Designing a minibinder for a Diplodia seriata BTB domain-containing protein

A phenylalanine stands out from a helix of our target, a BTB domain-containing protein from Diplodia seriata, with a second phenylalanine one turn away. Against this surface we place a helical minibinder of 89 residues. All the structures and effects we discuss are computed, not measured, and rest on how a model rates each predicted interface.

The target sequence: MELPVTDANTFQMFVEWLYSRKLLLDPMEEELARMRMLPDLAFLYIFADNYDVPLLERDTMDAIISCAQKDYALPDSEVISHVYDNLPEDSPLCRLLAHEYARTGQALAGSPDDWPDRFVFEAFNATMRAKERRSALVRPAHDCTYHQHTTEAQKRACINR

The starting binder: MSLKEERKKLKELLERTREAINTLENDYYKGDLKKELKKDGSEFAKQLKKLLDFMFEHFQNLEEKLEKELEEVEEEEEEEEEEEEEEEE

Backbone model:
Amino acid sequence: MELPVTDANTFQMFVEWLYSRKLLLDPMEEELARMRMLPDLAFLYIFADNYDVPLLERDTMDAIISCAQKDYALPDSEVISHVYDNLPEDSPLCRLLAHEYARTGQALAGSPDDWPDRFVFEAFNATMRAKERRSALVRPAHDCTYHQHTTEAQKRACINR
Amino acid sequence: MSLKEERKKLKELLERTREAINTLENDYYKGDLKKELKKDGSEFAKQLKKLLDFMFEHFQNLEEKLEKELEEVEEEEEEEEEEEEEEEE
Repeated sequence: MELPVTDANTFQMFVEWLYSRKLLLDPMEEELARMRMLPDLAFLYIFADNYDVPLLERDTMDAIISCAQKDYALPDSEVISHVYDNLPEDSPLCRLLAHEYARTGQALAGSPDDWPDRFVFEAFNATMRAKERRSALVRPAHDCTYHQHTTEAQKRACINR
Repeated sequence: MSLKEERKKLKELLERTREAINTLENDYYKGDLKKELKKDGSEFAKQLKKLLDFMFEHFQNLEEKLEKELEEVEEEEEEEEEEEEEEEE
């Protein structure tokens, strides 16, 4: 069976996973990893769904969650559109990506029309649900986990900035 | 899909879109959230404001698109009804 060759990076990640069962092993410059890993893993997740590889799908989701917890850059509108075009609306990846935008407040670049309606609805619902629970803005969840503070005053200044 | 089914789906999506617009108008633009983000002043608060403004614009554009599509479907339904009446008489 011939596989599409338009996504050589995704196929390379799949081959590496076949041999090692690991996705996050390569030492990559942190800046490059922060920009590329979430888009790359999203394409791999779609690949796993398309070819019905459940173990890869699970491992890829775990890697995506790990990268999101490290605040890696979320995919842009082109990648988000591709995800929504190739996965069911109720896909865990579709929900996760929209929820991560709502959680982080990462700006949506480009034109509003570049983003799928379903993604915007889900991000909107997640944003307003968090507001309703706290009667306040969606605040950064304990951003101080990324900072070293020696006093409570420094910690409070970081949270309030 | 029949014109009637298409009209129903467009109406449902239009209602969801209008509900989102109304929520943003009442809870963010006219409500406490806008004041809290302005008072906060942090980079996160600035980013969240941009996100909310962006989603509002998206929904406004979607509302306009859906209104045009619904009008077109309703015109097609009316034409079908007129053709059926002429053929009967």

Those rings are the target's Phe124 and Phe121. The binder's first helix meets Phe121 with Leu13 and Arg16, and Phe124 with Ala20, Thr23 and Leu24. Its third helix lies across the same rings and reaches the target's loop from Leu108 to Trp115. Each design is made from the best one so far, which we call the parent sequence.

We begin in the binder's third helix, with methionine 55 to leucine and phenylalanine 59 to leucine. The pair is expected to reduce affinity sharply. In the parent, both side chains rest on the target's Val120 and Phe124, with Met55 also reaching Ala123 and Phe59 reaching Phe121. The variant cannot be placed reliably on the target. Leucine keeps the hydrophobic character, so reach and shape may be what is missing.

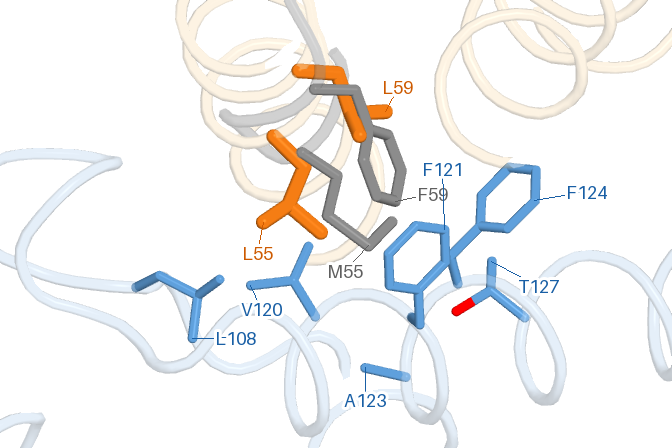
Methionine 55 to leucine and phenylalanine 59 to leucine, overlaid on the parent's pose, with old side chains gray, new ones orange and target residues, including Val120, Phe121 and Phe124, blue. Only one of the repeated predictions is pictured each time, with dashes for its possible hydrogen bonds; the discussion ignores those that don't recur across predictions.

The next design changes glutamine 47 to histidine and leucine 62 to valine, and it too is expected to reduce affinity greatly. The binder's Gln47 only grazes the target around Gly105, whereas Leu62 sits against the target's Asp117 and Phe121. No dependable complex emerges after the mutations. Valine is shorter and less suited to a helix, which makes it a suspect, but we cannot separate the two changes.

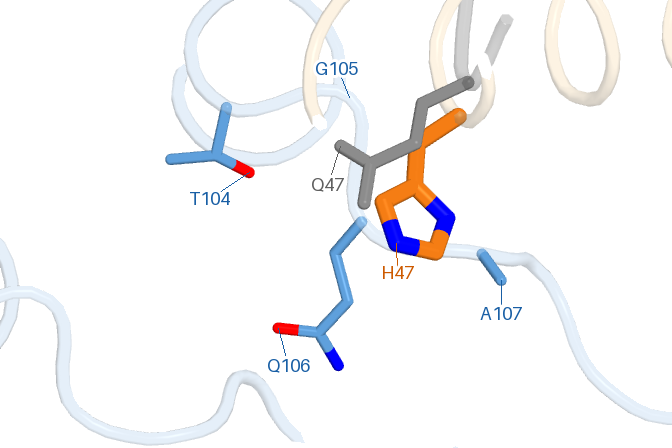
Glutamine 47 to histidine, beside the target's Thr104, Gly105, Gln106 and Ala107.

Now take leucine 51 to methionine, alone. This mutation is expected to enhance affinity. From the third helix, Leu51 touches the target's Leu108, while Met51 reaches Tyr101 and Gly105 instead. The binder's Met55 picks up Leu108, and its Phe44 gains Gly105. A longer, flexible side chain seems to fit better where the target's helix gives way to a loop. This design becomes the parent sequence.

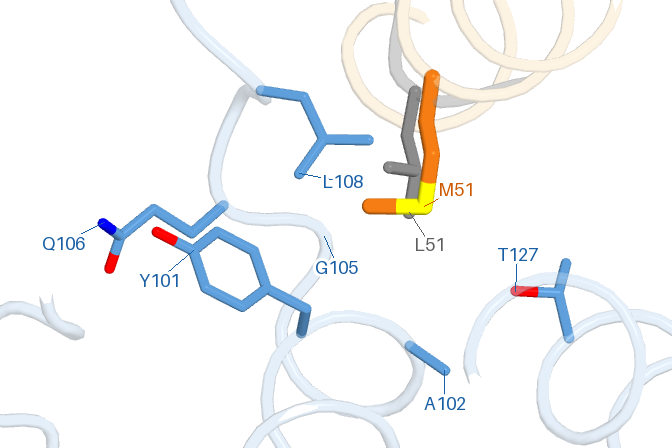
Leucine 51 to methionine, among target residues including Tyr101, Gly105 and Leu108.

On that background, phenylalanine 59 to methionine with leucine 62 to glutamate is expected to reduce affinity by a wide margin. The original residues jointly cover the target's Phe121, and without them the binder's position is uncertain. Glutamate would bring a negative charge close to the target's Asp117, so repulsion may compound the loss of the ring.

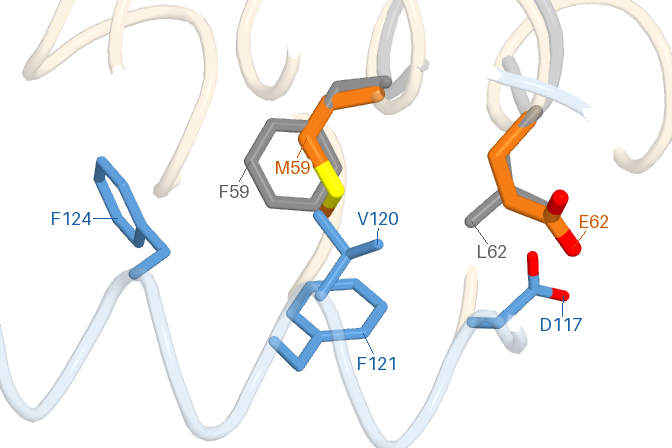
Phenylalanine 59 to methionine and leucine 62 to glutamate, overlaid on the parent's pose near the target's Asp117, Phe121 and Phe124.

At the same positions we try phenylalanine 59 to leucine and leucine 62 to alanine. Again the design is expected to reduce affinity steeply, and again it has no trustworthy placement. No charge is added this time, which suggests that stripping hydrophobic bulk from around the target's Phe121 is damaging enough.

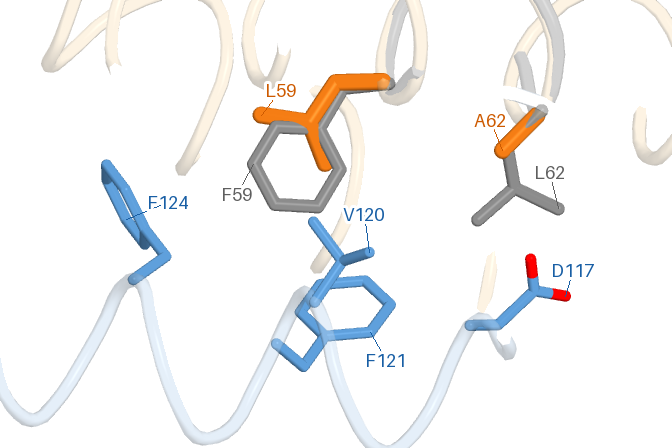
Phenylalanine 59 to leucine and leucine 62 to alanine, overlaid on the parent's pose near the target's Asp117, Val120 and Phe121.

Pairing glutamate 57 to alanine with phenylalanine 59 to methionine is expected to reduce affinity substantially. Here we can inspect the contacts. The binder's Ala57 still touches the target's Pro112, as the glutamate does. Met59 keeps the target's Val120 and Phe121 but lets go of Phe124, and elsewhere contacts with the target's Leu108 and Asp113 drop away. A plausible reading is that a broad ring at position 59 spans both target phenylalanines as methionine cannot, although the alanine may share the blame.

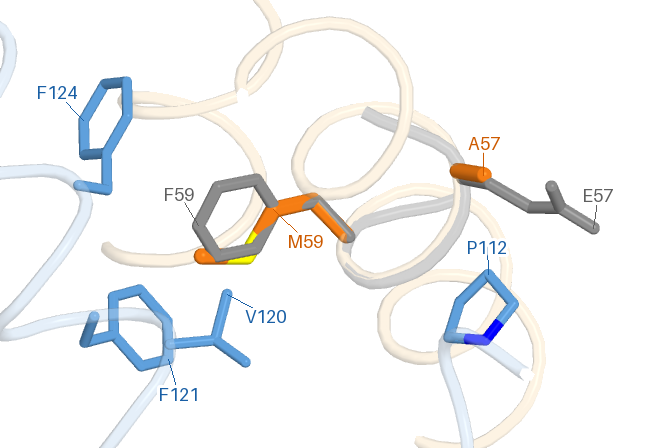
Phenylalanine 59 to methionine and glutamate 57 to alanine, with the target's Pro112, Val120, Phe121 and Phe124.

Next come aspartate 27 to glutamate, in the first helix, and histidine 58 to phenylalanine, in the third. Together they are expected to enhance affinity. The longer Glu27 preserves a salt bridge to the target's Lys131 and also leans on Met128. Phe58 gives up the histidine's hydrogen bonds to the target's Asp117 and Pro112 backbone, and lies against Pro112, Asp117 and Val120. A few neighbouring contacts shift as well. Either mutation could be responsible, and both enter the parent sequence.

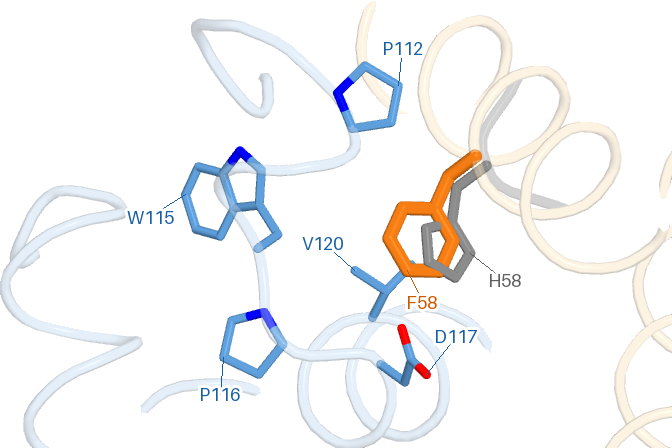
Histidine 58 to phenylalanine, with target residues including Pro112, Asp117 and Val120.

Consider leucine 24 to tryptophan with phenylalanine 54 to valine, a combination expected to reduce affinity severely. In the parent, Leu24 meets the target's Phe124, and Phe54 spreads along the target's loop, touching Leu108, Gly110, Ser111, Pro112 and Trp115. The variant finds no convincing arrangement. Tryptophan may crowd its site, valine may leave the loop uncovered, or both.

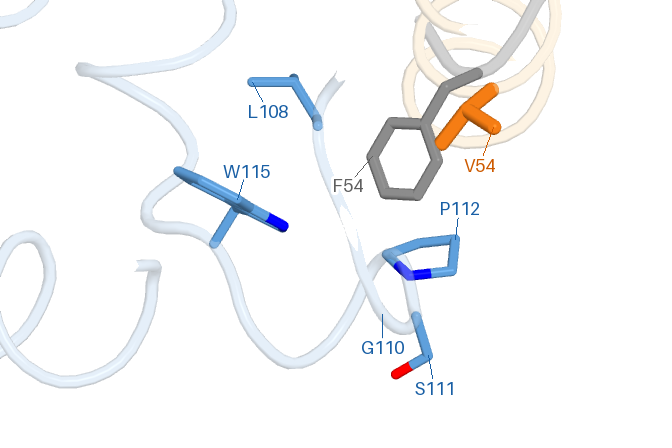
Phenylalanine 54 to valine, overlaid on the parent's pose beside the target's Leu108, Pro112 and Trp115.

Near the start of the third helix, we change phenylalanine 44 to leucine and glutamine 47 to glycine. This design is expected to enhance affinity. Leu44 retains the target's Thr104 but loses Gly105 and Leu137, and Gly47 only brushes Gly105. The gains lie elsewhere: the binder's Leu33 now meets the target's Met128, and Met51 trades the target's Gln106 for Ala102 and Leu108. Perhaps less bulk at this end lets the binder settle better. We carry both mutations forward.

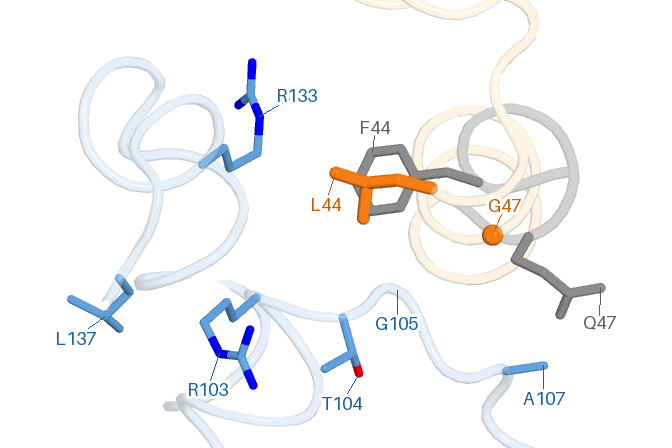
Phenylalanine 44 to leucine and glutamine 47 to glycine, near the target's Thr104, Gly105 and Leu137.

Glutamate 57 to histidine, together with phenylalanine 59 to tyrosine, is expected to reduce affinity sharply. The parent's Glu57 touches the target's Pro112, and its Phe59 sits among Val120, Phe121 and Phe124. The variant's placement is too uncertain to give new contacts. Tyrosine keeps the ring but adds a hydroxyl, which may be costly to bury in this nonpolar patch, though the histidine's part is unknown.

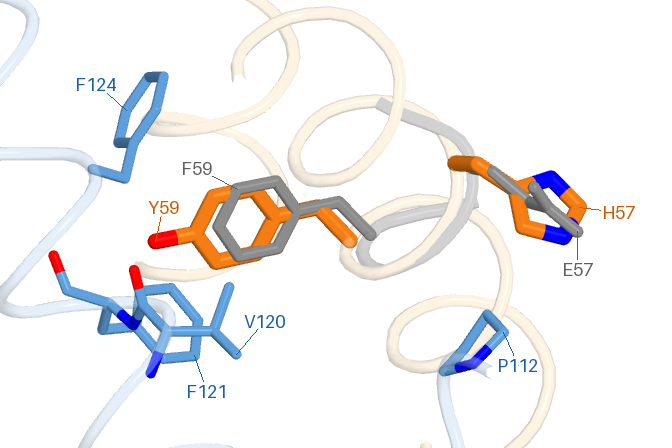
Phenylalanine 59 to tyrosine and glutamate 57 to histidine, overlaid on the parent's pose with the target's Pro112, Val120, Phe121 and Phe124.

In the first helix, the single mutation leucine 13 to tyrosine is expected to reduce affinity. Tyr13 stays on the target's Phe121 and even adds a hydrogen bond to Asp117. Among the shifts farther away, however, the binder's Met51 loses the target's Leu108, and its Leu52 loses Thr127. The new bond apparently does not repay the disturbed packing, so we keep leucine.

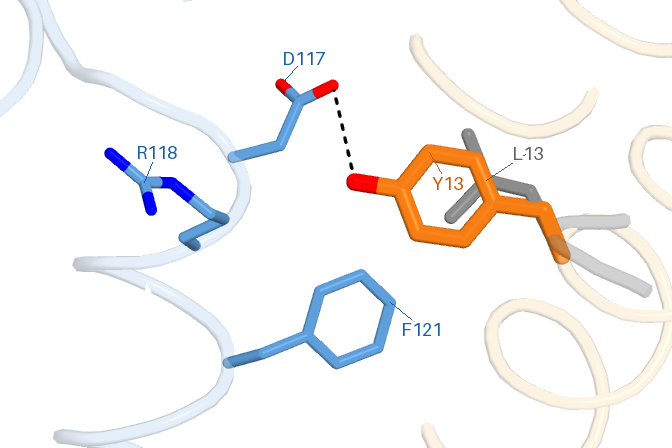
Leucine 13 to tyrosine, with the target's Asp117, Arg118 and Phe121.

Now we change phenylalanine 58 to histidine, restoring the starting residue. This is expected to leave affinity essentially unchanged. The hydrogen bonds to the target's Asp117 and Pro112 backbone return, and contact with Val120 remains. Polar bonding and nonpolar packing seem to be comparable options here. That hints that Glu27 mattered in the earlier pair, although the background has since changed. The parent sequence keeps Phe58.

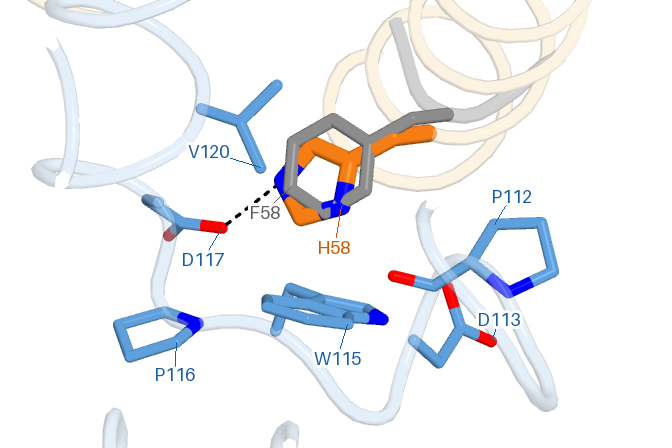
Phenylalanine 58 to histidine, near the target's Pro112, Asp113, Asp117 and Val120.

Another design combines arginine 16 to methionine with leucine 33 to glycine, and is expected to reduce affinity. Met16 lies on the target's Phe121, as the arginine does. Gly33, in the binder's second helix, has no side chain to reach the target's Met128, and the binder's Glu27 loses that residue too. Uncovering Met128 is a likely explanation, though glycine may also loosen the helix, and the arginine could matter.

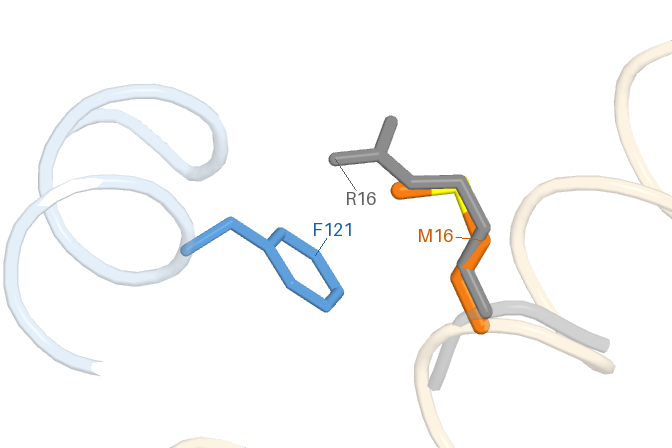
Arginine 16 to methionine, beside the target's Phe121.

Within the second helix, leucine 33 to phenylalanine and glutamate 36 to aspartate are expected to make little difference to affinity. Phe33 holds the target's Met128 and adds Lys131, while neither acid at position 36 makes lasting contact. The binder's Glu27 gains a salt bridge to Lys131, but its Met51 loses the target's Leu108. These changes may simply cancel, and the parent sequence stands.

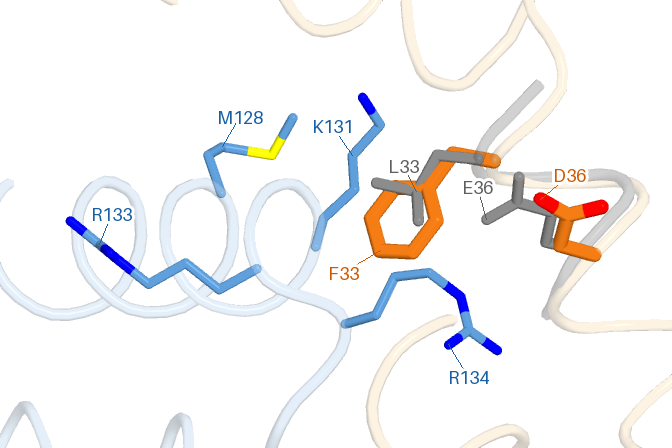
Leucine 33 to phenylalanine and glutamate 36 to aspartate, with the target's Met128, Lys131, Arg133 and Arg134.

Then we have phenylalanine 58 to leucine, by itself, which is expected to reduce affinity drastically. The parent's ring rests on the target's Pro112, Asp117 and Val120. With leucine, the binder is modelled in a different orientation, and position 58 has no consistent partner. Since histidine serves about as well as phenylalanine, a flat ring appears to count for more than hydrophobicity.

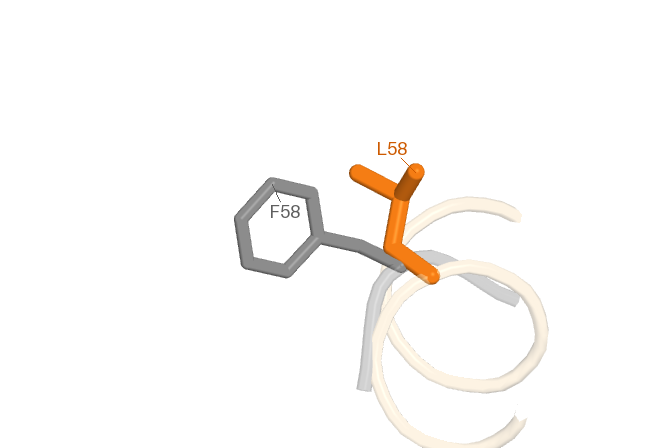
Phenylalanine 58 to leucine, with the parent binder superimposed on the variant's pose.

Changing glycine 47 to phenylalanine and leucine 62 to isoleucine is also expected to reduce affinity greatly. The binder again sits differently, with position 47 away from the target's Gly105 and position 62 away from Asp117 and Phe121. There may be no room for a ring in place of glycine, or isoleucine's branching near the backbone may spoil the fit.

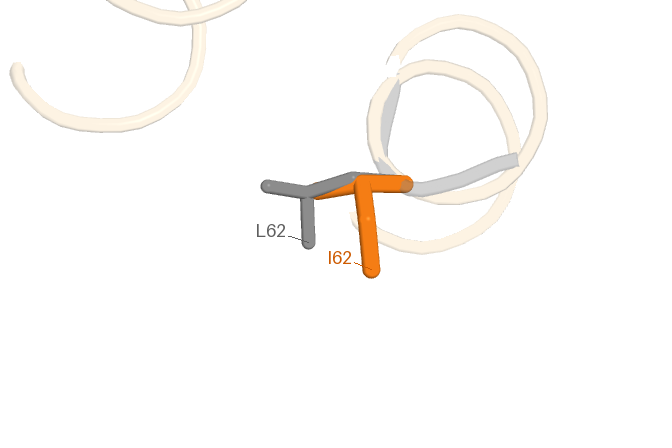
Leucine 62 to isoleucine, with the parent binder superimposed on the variant's pose.

We turn to glutamate 36 to leucine with phenylalanine 58 to tyrosine. This pair is expected to reduce affinity steeply. Position 36 remains clear of the target, while Tyr58 keeps the phenylalanine's partners and adds a hydrogen bond to the target's Asp117. The contacts do not explain the loss, and we cannot assign it to either mutation.

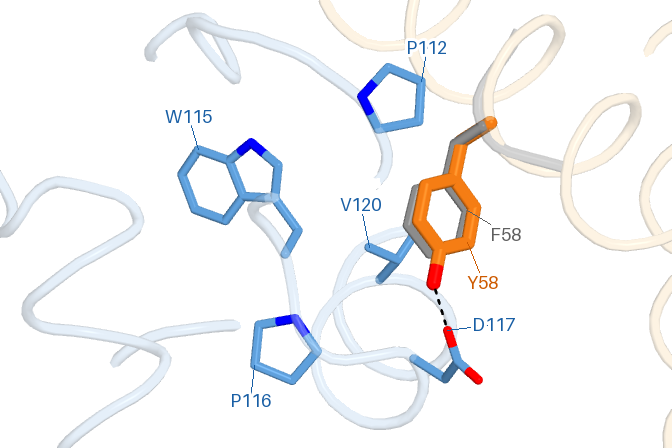
Phenylalanine 58 to tyrosine, with the parent superimposed on the variant's pose near the target's Pro112, Asp117 and Val120.

The best design overall therefore carries aspartate 27 to glutamate, phenylalanine 44 to leucine, glutamine 47 to glycine, leucine 51 to methionine and histidine 58 to phenylalanine. Together these are expected to enhance affinity greatly over the start, and the interface is predicted with confidence.

Its sequence: MSLKEERKKLKELLERTREAINTLENEYYKGDLKKELKKDGSELAKGLKKMLDFMFEFFQNLEEKLEKELEEVEEEEEEEEEEEEEEEE

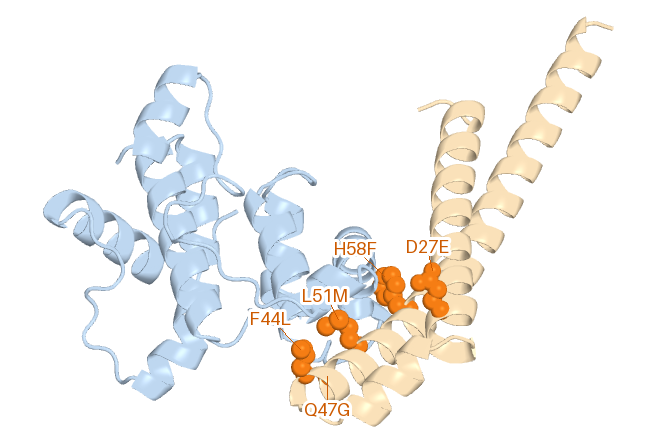
The whole final complex, with the target pale blue, the binder pale orange and side chains that differ from the start as orange spheres.

So what does this target want? The predictions favor a close hydrophobic cover over its Val120, Phe121 and Phe124, supplied by the binder's Met55, Phe59 and Leu62 and flanked by Leu13 and Leu24. Along the target's loop, they favor flexible methionine at binder position 51, phenylalanine at 54, and phenylalanine or histidine at 58. At the edges, they favor the smaller pairing of Leu44 and Gly47, along with Glu27 and either leucine or phenylalanine at 33 to cover the target's Met128.

They argue against leucine at 58 and tyrosine at 13, and against replacing Phe59 or Leu62, although that warning rests entirely on paired mutations. Be wary, too, of trading fit for an extra hydrogen bond: both designs in which a tyrosine bonds to the target's Asp117 are predicted to bind more weakly than their parent.